Editing a Minibinder Against a GFA Family Protein

The starting design was a 66-residue minibinder that laid its first and third helices, and a loop, against strands and loops of a GFA family protein from Betaproteobacteria.

Target sequence: MHGSCLCGAVQLEIQQPLEHAPEACHWSQCRKHTGNFWTGINVRRTALQVRGAESVLWYPSSKEVQRGSCSICGSTLFWNPTLEGYQWTAVAMGCIDTPLNLRISKHTFVGDKGGYYEITDDAPQSQGF

Starting binder sequence: QRFPEREAAEALALYRANRSRFPDFEPPAGSPVAFAESMARFLEEKFGVPPDYDQPQKMIVRALAQ

Here is the predicted structure of the unmutated complex.
Amino acid sequence: MHGSCLCGAVQLEIQQPLEHAPEACHWSQCRKHTGNFWTGINVRRTALQVRGAESVLWYPSSKEVQRGSCSICGSTLFWNPTLEGYQWTAVAMGCIDTPLNLRISKHTFVGDKGGYYEITDDAPQSQGF
Amino acid sequence: QRFPEREAAEALALYRANRSRFPDFEPPAGSPVAFAESMARFLEEKFGVPPDYDQPQKMIVRALAQ
């Protein structure tokens, strides 16, 4: 499974099999960082290879989480907890080029959803996390 | 719903590495699944974080990232 930012400076390879399905987050932090709602897939850091990592701009959205984007083109790439012992990074589904039959498996923070779109799938929703 | 054993063990390991962040939590004796069940109740009650039966390690991240 491969992907990149818009300009190609950051390249992603993700080893299969995938352990999890994509999840949508409608929290205002997720919306402001992406310009929409966030959809990411949680992958093990050992399964994720990043080329051009020097072009990733990390923004600490909390003490325990960094959000990554391309410093050249602005593509949203990562949601990355920094807690000791945490082994996962969420990767933006919008950056994946490999054709996949993956669907959003759940929606979080629906209580903070933007008014400019509707959720039209049947995936479970939660008001908060 | 039941916590998957492997992911519950990861959540337990994550808790142990960050134990000082949860001074009011008393981990139960027994299995990683028993831990995940007890931690899920604690996190929902104290932090408003619902159980995540697919990725229990995310419950801990969500509680601390508030």

Every structure and outcome here was computed, and none was measured.

On binder helix 1, R6, E10 and R21 formed salt bridges with target E19, R44 and E64, respectively, while L14, A17 and N18 met the target loop spanning L83 to Q87. On helix 3, V61 rested against target W79, P81, L83 and Y86, and K58 and R62 paired with target E23. Each design was made from the best one so far, called the incumbent.

The first design carried R6N, replacing the helix 1 arginine that paired with target E19 but lay near the positive target R44. The predicted effect on binding was negligible, and the edit was not kept. N6 made no lasting contact, so losing an attraction may have been offset by losing a repulsion.

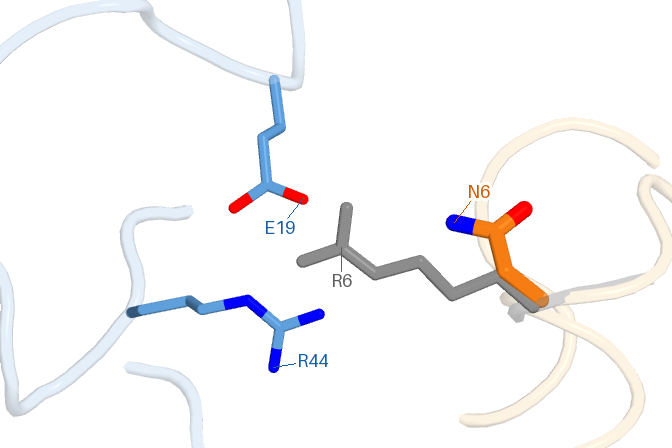
R6N beside target E19 and R44, with the old side chain in gray, the new one in orange and target residues in blue. In every panel, a dashed line is a polar contact in that particular model; some don't hold up in repeat predictions, and the text doesn't count them.

The next design combined L64S and Q66N. Binder L64, on helix 3, had touched target E64 and L83, and the terminal Q66 had touched target F129. Next to the incumbent, this variant was predicted to bind worse. S64 reached only target E64, and N66 had no stable partner. Shorter side chains probably covered less of the target, though neither edit was tested alone.

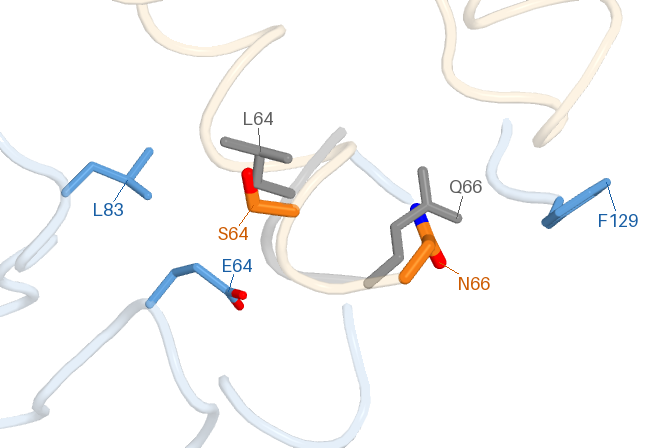
L64S and Q66N with target E64, L83 and F129.

R6A and N18G changed helix 1, where R6 paired with target E19 and N18 hydrogen bonded to the backbone of target E84. Carrying both, the binder was expected to be far weaker than the incumbent. It could not be placed reliably on the target. Since R6 had been replaceable before, suspicion fell on the glycine, which lacks a side chain and tends to destabilize helices.

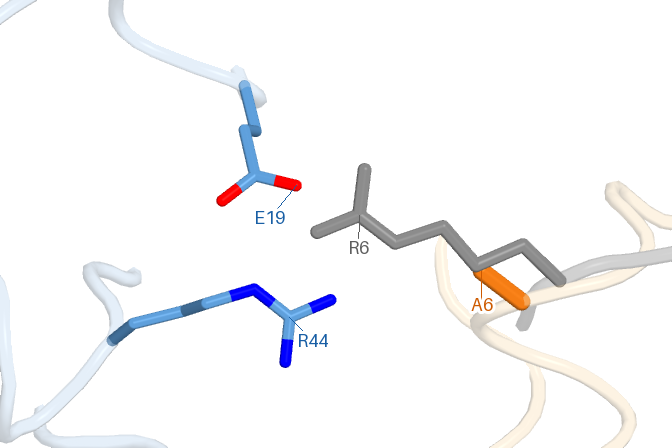
R6A with target E19 and R44.

V49L altered a loop residue touching target F129, and V61F altered the helix 3 residue seated against target W79, P81, L83 and Y86. According to the structural model, the pair decreased binding. F61 reached target E64 and V65 but lost target L83, and binder positions 49 and 50 let go of target F129. The ring may have been too bulky for the site, although V49L could also have been responsible.

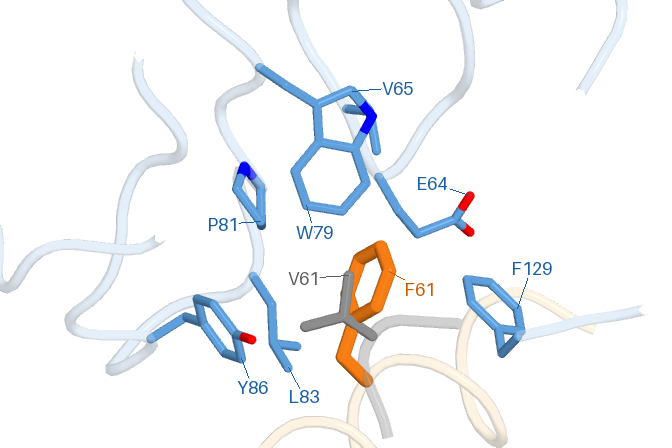
V61F among target E64, V65, W79, P81, L83, Y86 and F129.

D54F and R62L came next. In the binder loop, D54 had hydrogen bonded to target H20 near the like-charged target E23. On helix 3, R62 had paired with target E23, touched target F129 and lain near target K106. When the edits were introduced, predicted binding improved, and this design became the incumbent. F54 had no consistent contact, while L62 lay against target W79 and F129. Relief of charge repulsion and added nonpolar contact were both plausible causes.

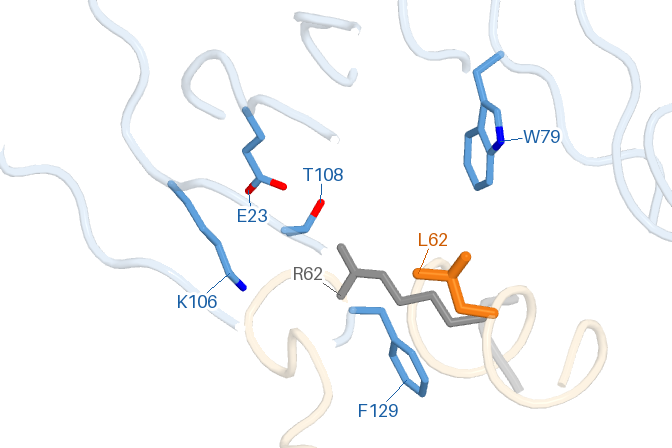
R62L with target E23, W79, K106, T108 and F129.

L14R was paired with P51M. In the new incumbent, L14 on helix 1 touched target L83, and the loop residue P51 had no regular partner. The computed effect on binding was strongly unfavorable, and no dependable bound arrangement emerged. A charge against the target's leucine, or a binder loop loosened by losing proline, might have accounted for this.

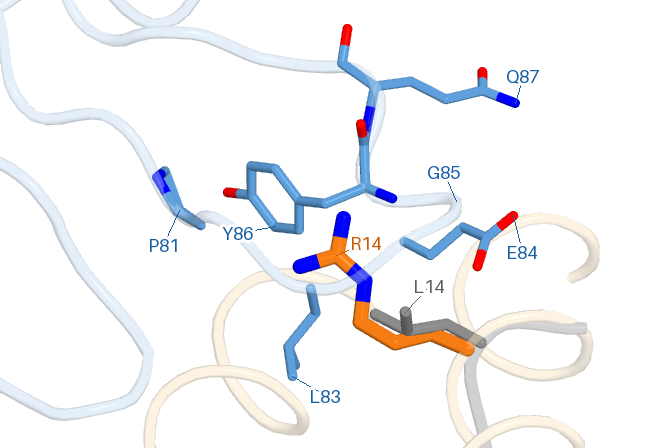
L14R, laid onto the earlier design's pose, with target P81, L83, E84, G85, Y86 and Q87.

K58R replaced the helix 3 lysine that paired with target E23 and touched target W79. Compared with the incumbent, the variant was predicted to bind better, and it took over. R58 kept those contacts and also reached target Y86 and F129, despite approaching target K106. Its broad, flat guanidinium group probably suited an acidic site bordered by aromatic rings.

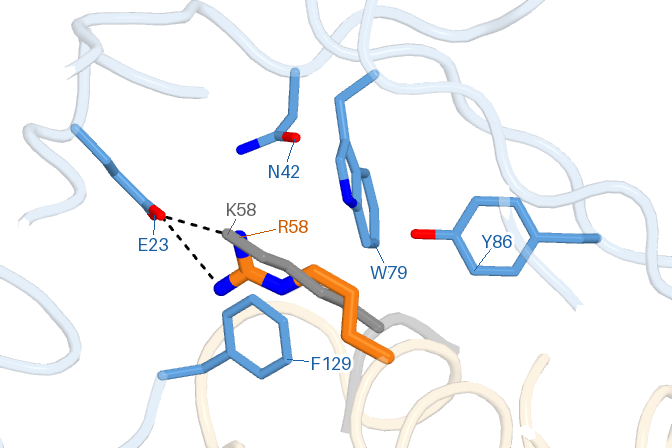
K58R with target E23, N42, W79, Y86 and F129.

N18Q and L62I followed. Binder N18 had touched target L83 and bonded to the backbone of target E84, while L62 now lay against target W27 and F129. With these edits, the binder was expected to bind much like the incumbent, which stayed. Q18 kept target L83 but lost the hydrogen bond, and I62 shifted to target W79. That bond therefore seemed dispensable, unless the isoleucine compensated.

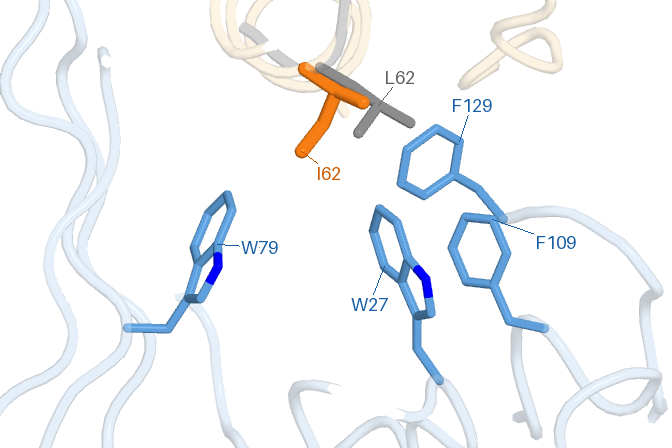
L62I with target W27, W79, F109 and F129.

L62Y replaced the same leucine, next to target W27 and F129. In the model, it decreased binding. Y62 lost those partners and only grazed target F109, suggesting that a rigid ring with a polar tip could not settle where leucine had.

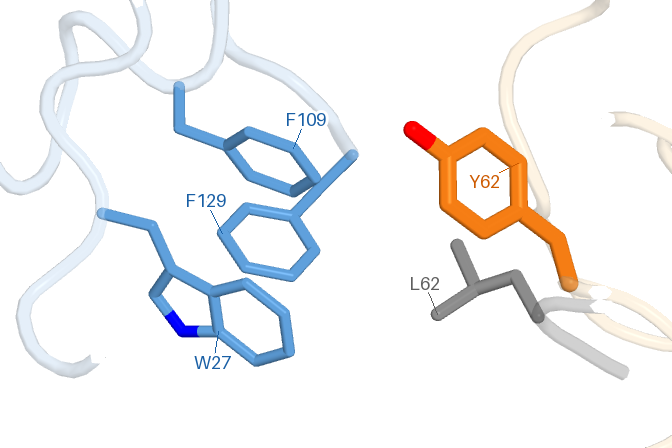
L62Y with target W27, F109 and F129.

Q57R and L62F both fell on helix 3. Q57 had rested on target Y86 and hydrogen bonded to the backbone of target G85 and Q87, as well as the latter's side chain; L62 had touched target W27 and F129. When the pair was introduced, predicted binding declined sharply, leaving no trustworthy placement. Arginine cannot accept hydrogen bonds as glutamine's amide does, and phenylalanine may have shared tyrosine's difficulty, so either could have contributed.

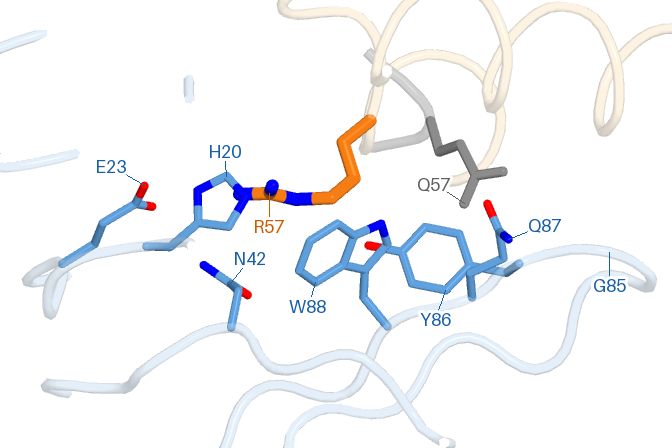
Q57R, laid onto the earlier design's pose, with target H20, E23, N42, G85, Y86, Q87 and W88.

R21A and L64M changed the binder residues around target E64. R21 had formed a salt bridge with it, and L64 had touched both it and target L83. The predicted effect on binding was unfavorable. M64 retained the leucine's partners, whereas A21 had none, making the missing salt bridge the likelier, though unproven, cause.

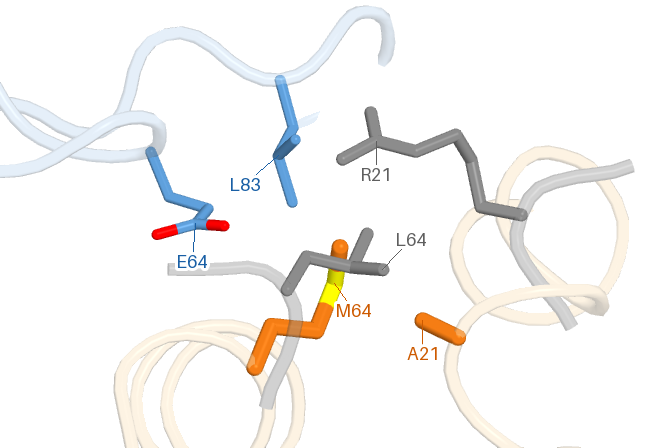
L64M and R21A with target E64 and L83.

L14F was combined with R58D. Binder L14 had covered target L83, G85 and Y86, and R58 had paired with target E23 amid target W79, Y86 and F129. Next to the incumbent, this variant was predicted to bind far worse. The binder shifted, with F14 keeping the leucine's partners and D58 merely brushing target K106 and F129. Placing a negative charge near target E23 was the probable cost.

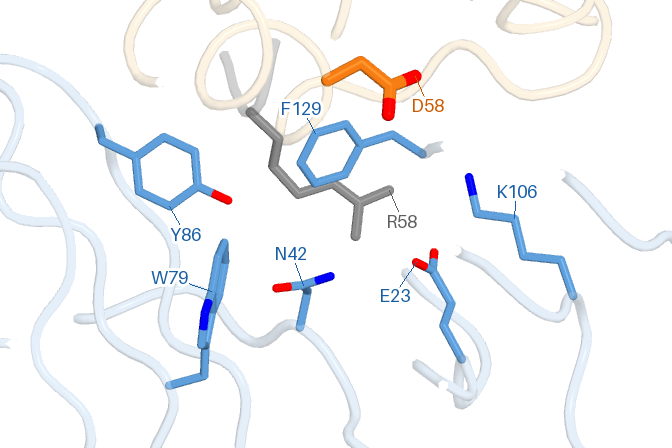
R58D with target E23, N42, W79, Y86, K106 and F129.

F54Y added a hydroxyl to the loop phenylalanine, which by then leaned on target K106. Carrying it, the binder was expected to be weaker than the incumbent. Y54 scarcely reached that lysine, and binder R6 and N18 lost their polar links to target E19 and E84. The hydroxyl may have disturbed the binder's seating, but the contacts did not show how.

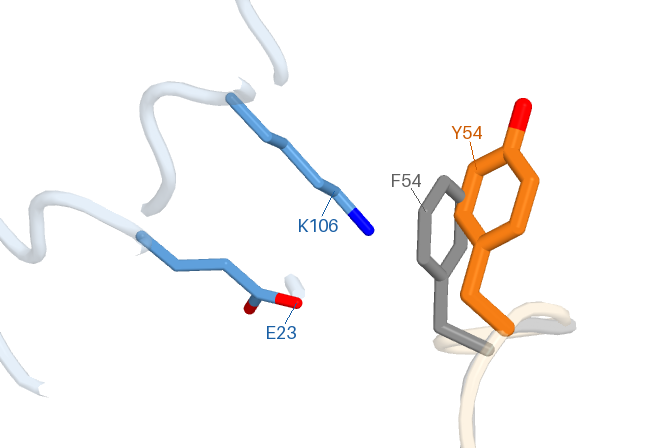
F54Y with target E23 and K106.

Another design joined L14F to L62R, replacing the leucine on target L83, G85 and Y86 and the leucine on target W27 and F129. According to the model, binding increased, and both edits were carried forward. F14 extended the leucine's coverage to target E84, the restored R62 touched target F129, and binder E7 gained a salt bridge with target R44. The larger ring plausibly covered the target loop better, although neither edit was isolated. The result also pointed to R58D as the source of the earlier loss.

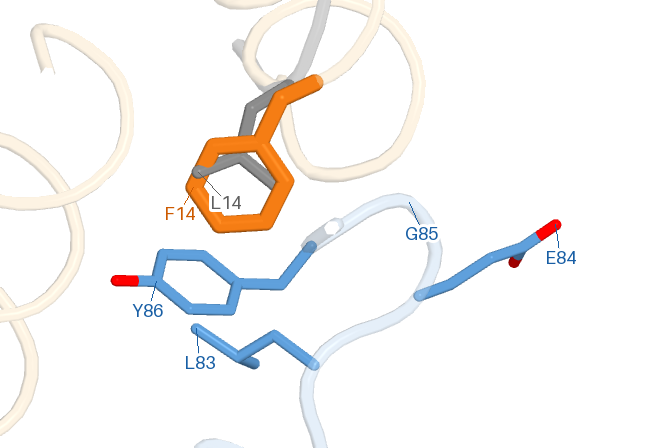
L14F against target L83, E84, G85 and Y86.

P50A replaced a loop proline resting on target F129. When it was introduced, predicted binding held steady, and the incumbent remained. A50 made a backbone-to-backbone hydrogen bond with target F129, while binder V49 lost contact with that residue. One interaction may simply have replaced another.

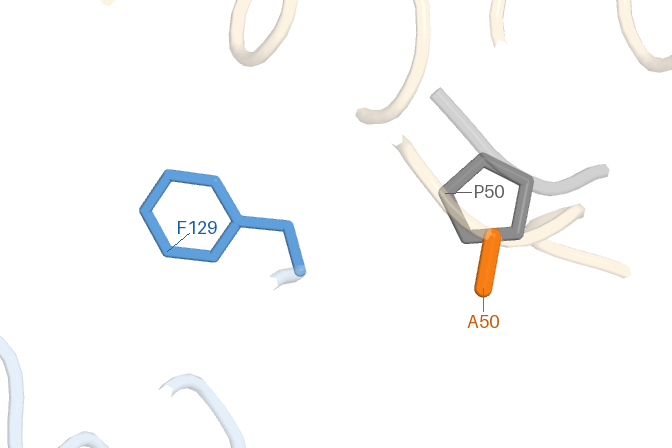
P50A with target F129.

E7A was paired with A65M. On helix 1, E7 had bridged to target R44 while lying near target E19; on helix 3, A65 had only skimmed target S62, E64 and V65. The computed effect on binding was unfavorable. A7 made no persistent contact, and M65 reached target W27 and V65. The lost salt bridge, or crowding by methionine, may have outweighed the new packing.

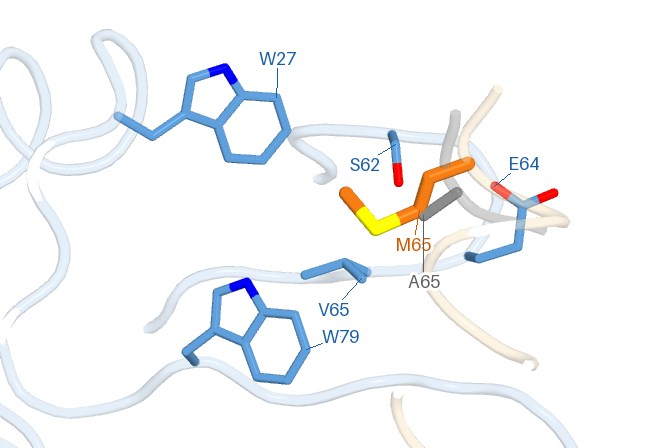
A65M with target W27, S62, E64, V65 and W79.

The best design overall was the one produced by L14F and L62R. Because position 62 had reverted, it differed from the start only by L14F, D54F and K58R. It was predicted to bind far better than the starting design, with a confidently modelled interface.

Final binder sequence: QRFPEREAAEALAFYRANRSRFPDFEPPAGSPVAFAESMARFLEEKFGVPPDYFQPQRMIVRALAQ

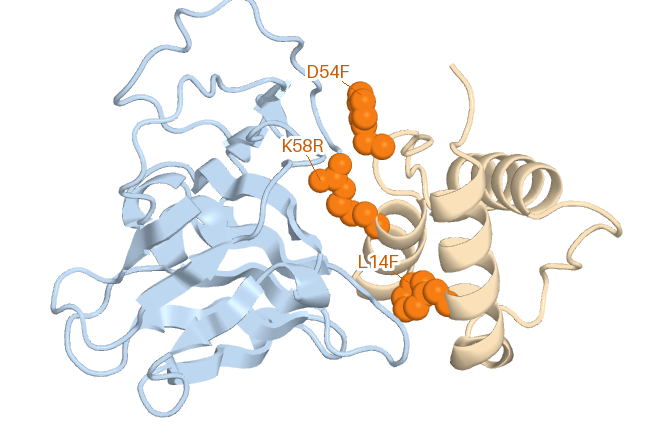
The whole final complex, with the target in pale blue, the binder in pale orange and side chains that differ from the start as orange spheres.

The predictions favored a binder that covered the target's L83 to Q87 loop and its surroundings, with a large hydrophobic residue such as phenylalanine at position 14, a hydrogen-bonding glutamine at 57 and a compact valine at 61. They also favored complementary charges: arginine over lysine at 58 for target E23, R21 for target E64, and E7 and E10 for target R44. Phenylalanine was preferred to tyrosine at binder position 54, leucine served at 64, and 62 accommodated arginine, leucine or isoleucine. The predictions argued against tyrosine at 62 and, less certainly because the edits came in pairs, against an acid at 58, arginine at 14 or 57, glycine at 18, phenylalanine at 61 or 62, and short side chains at 7, 21 or 64.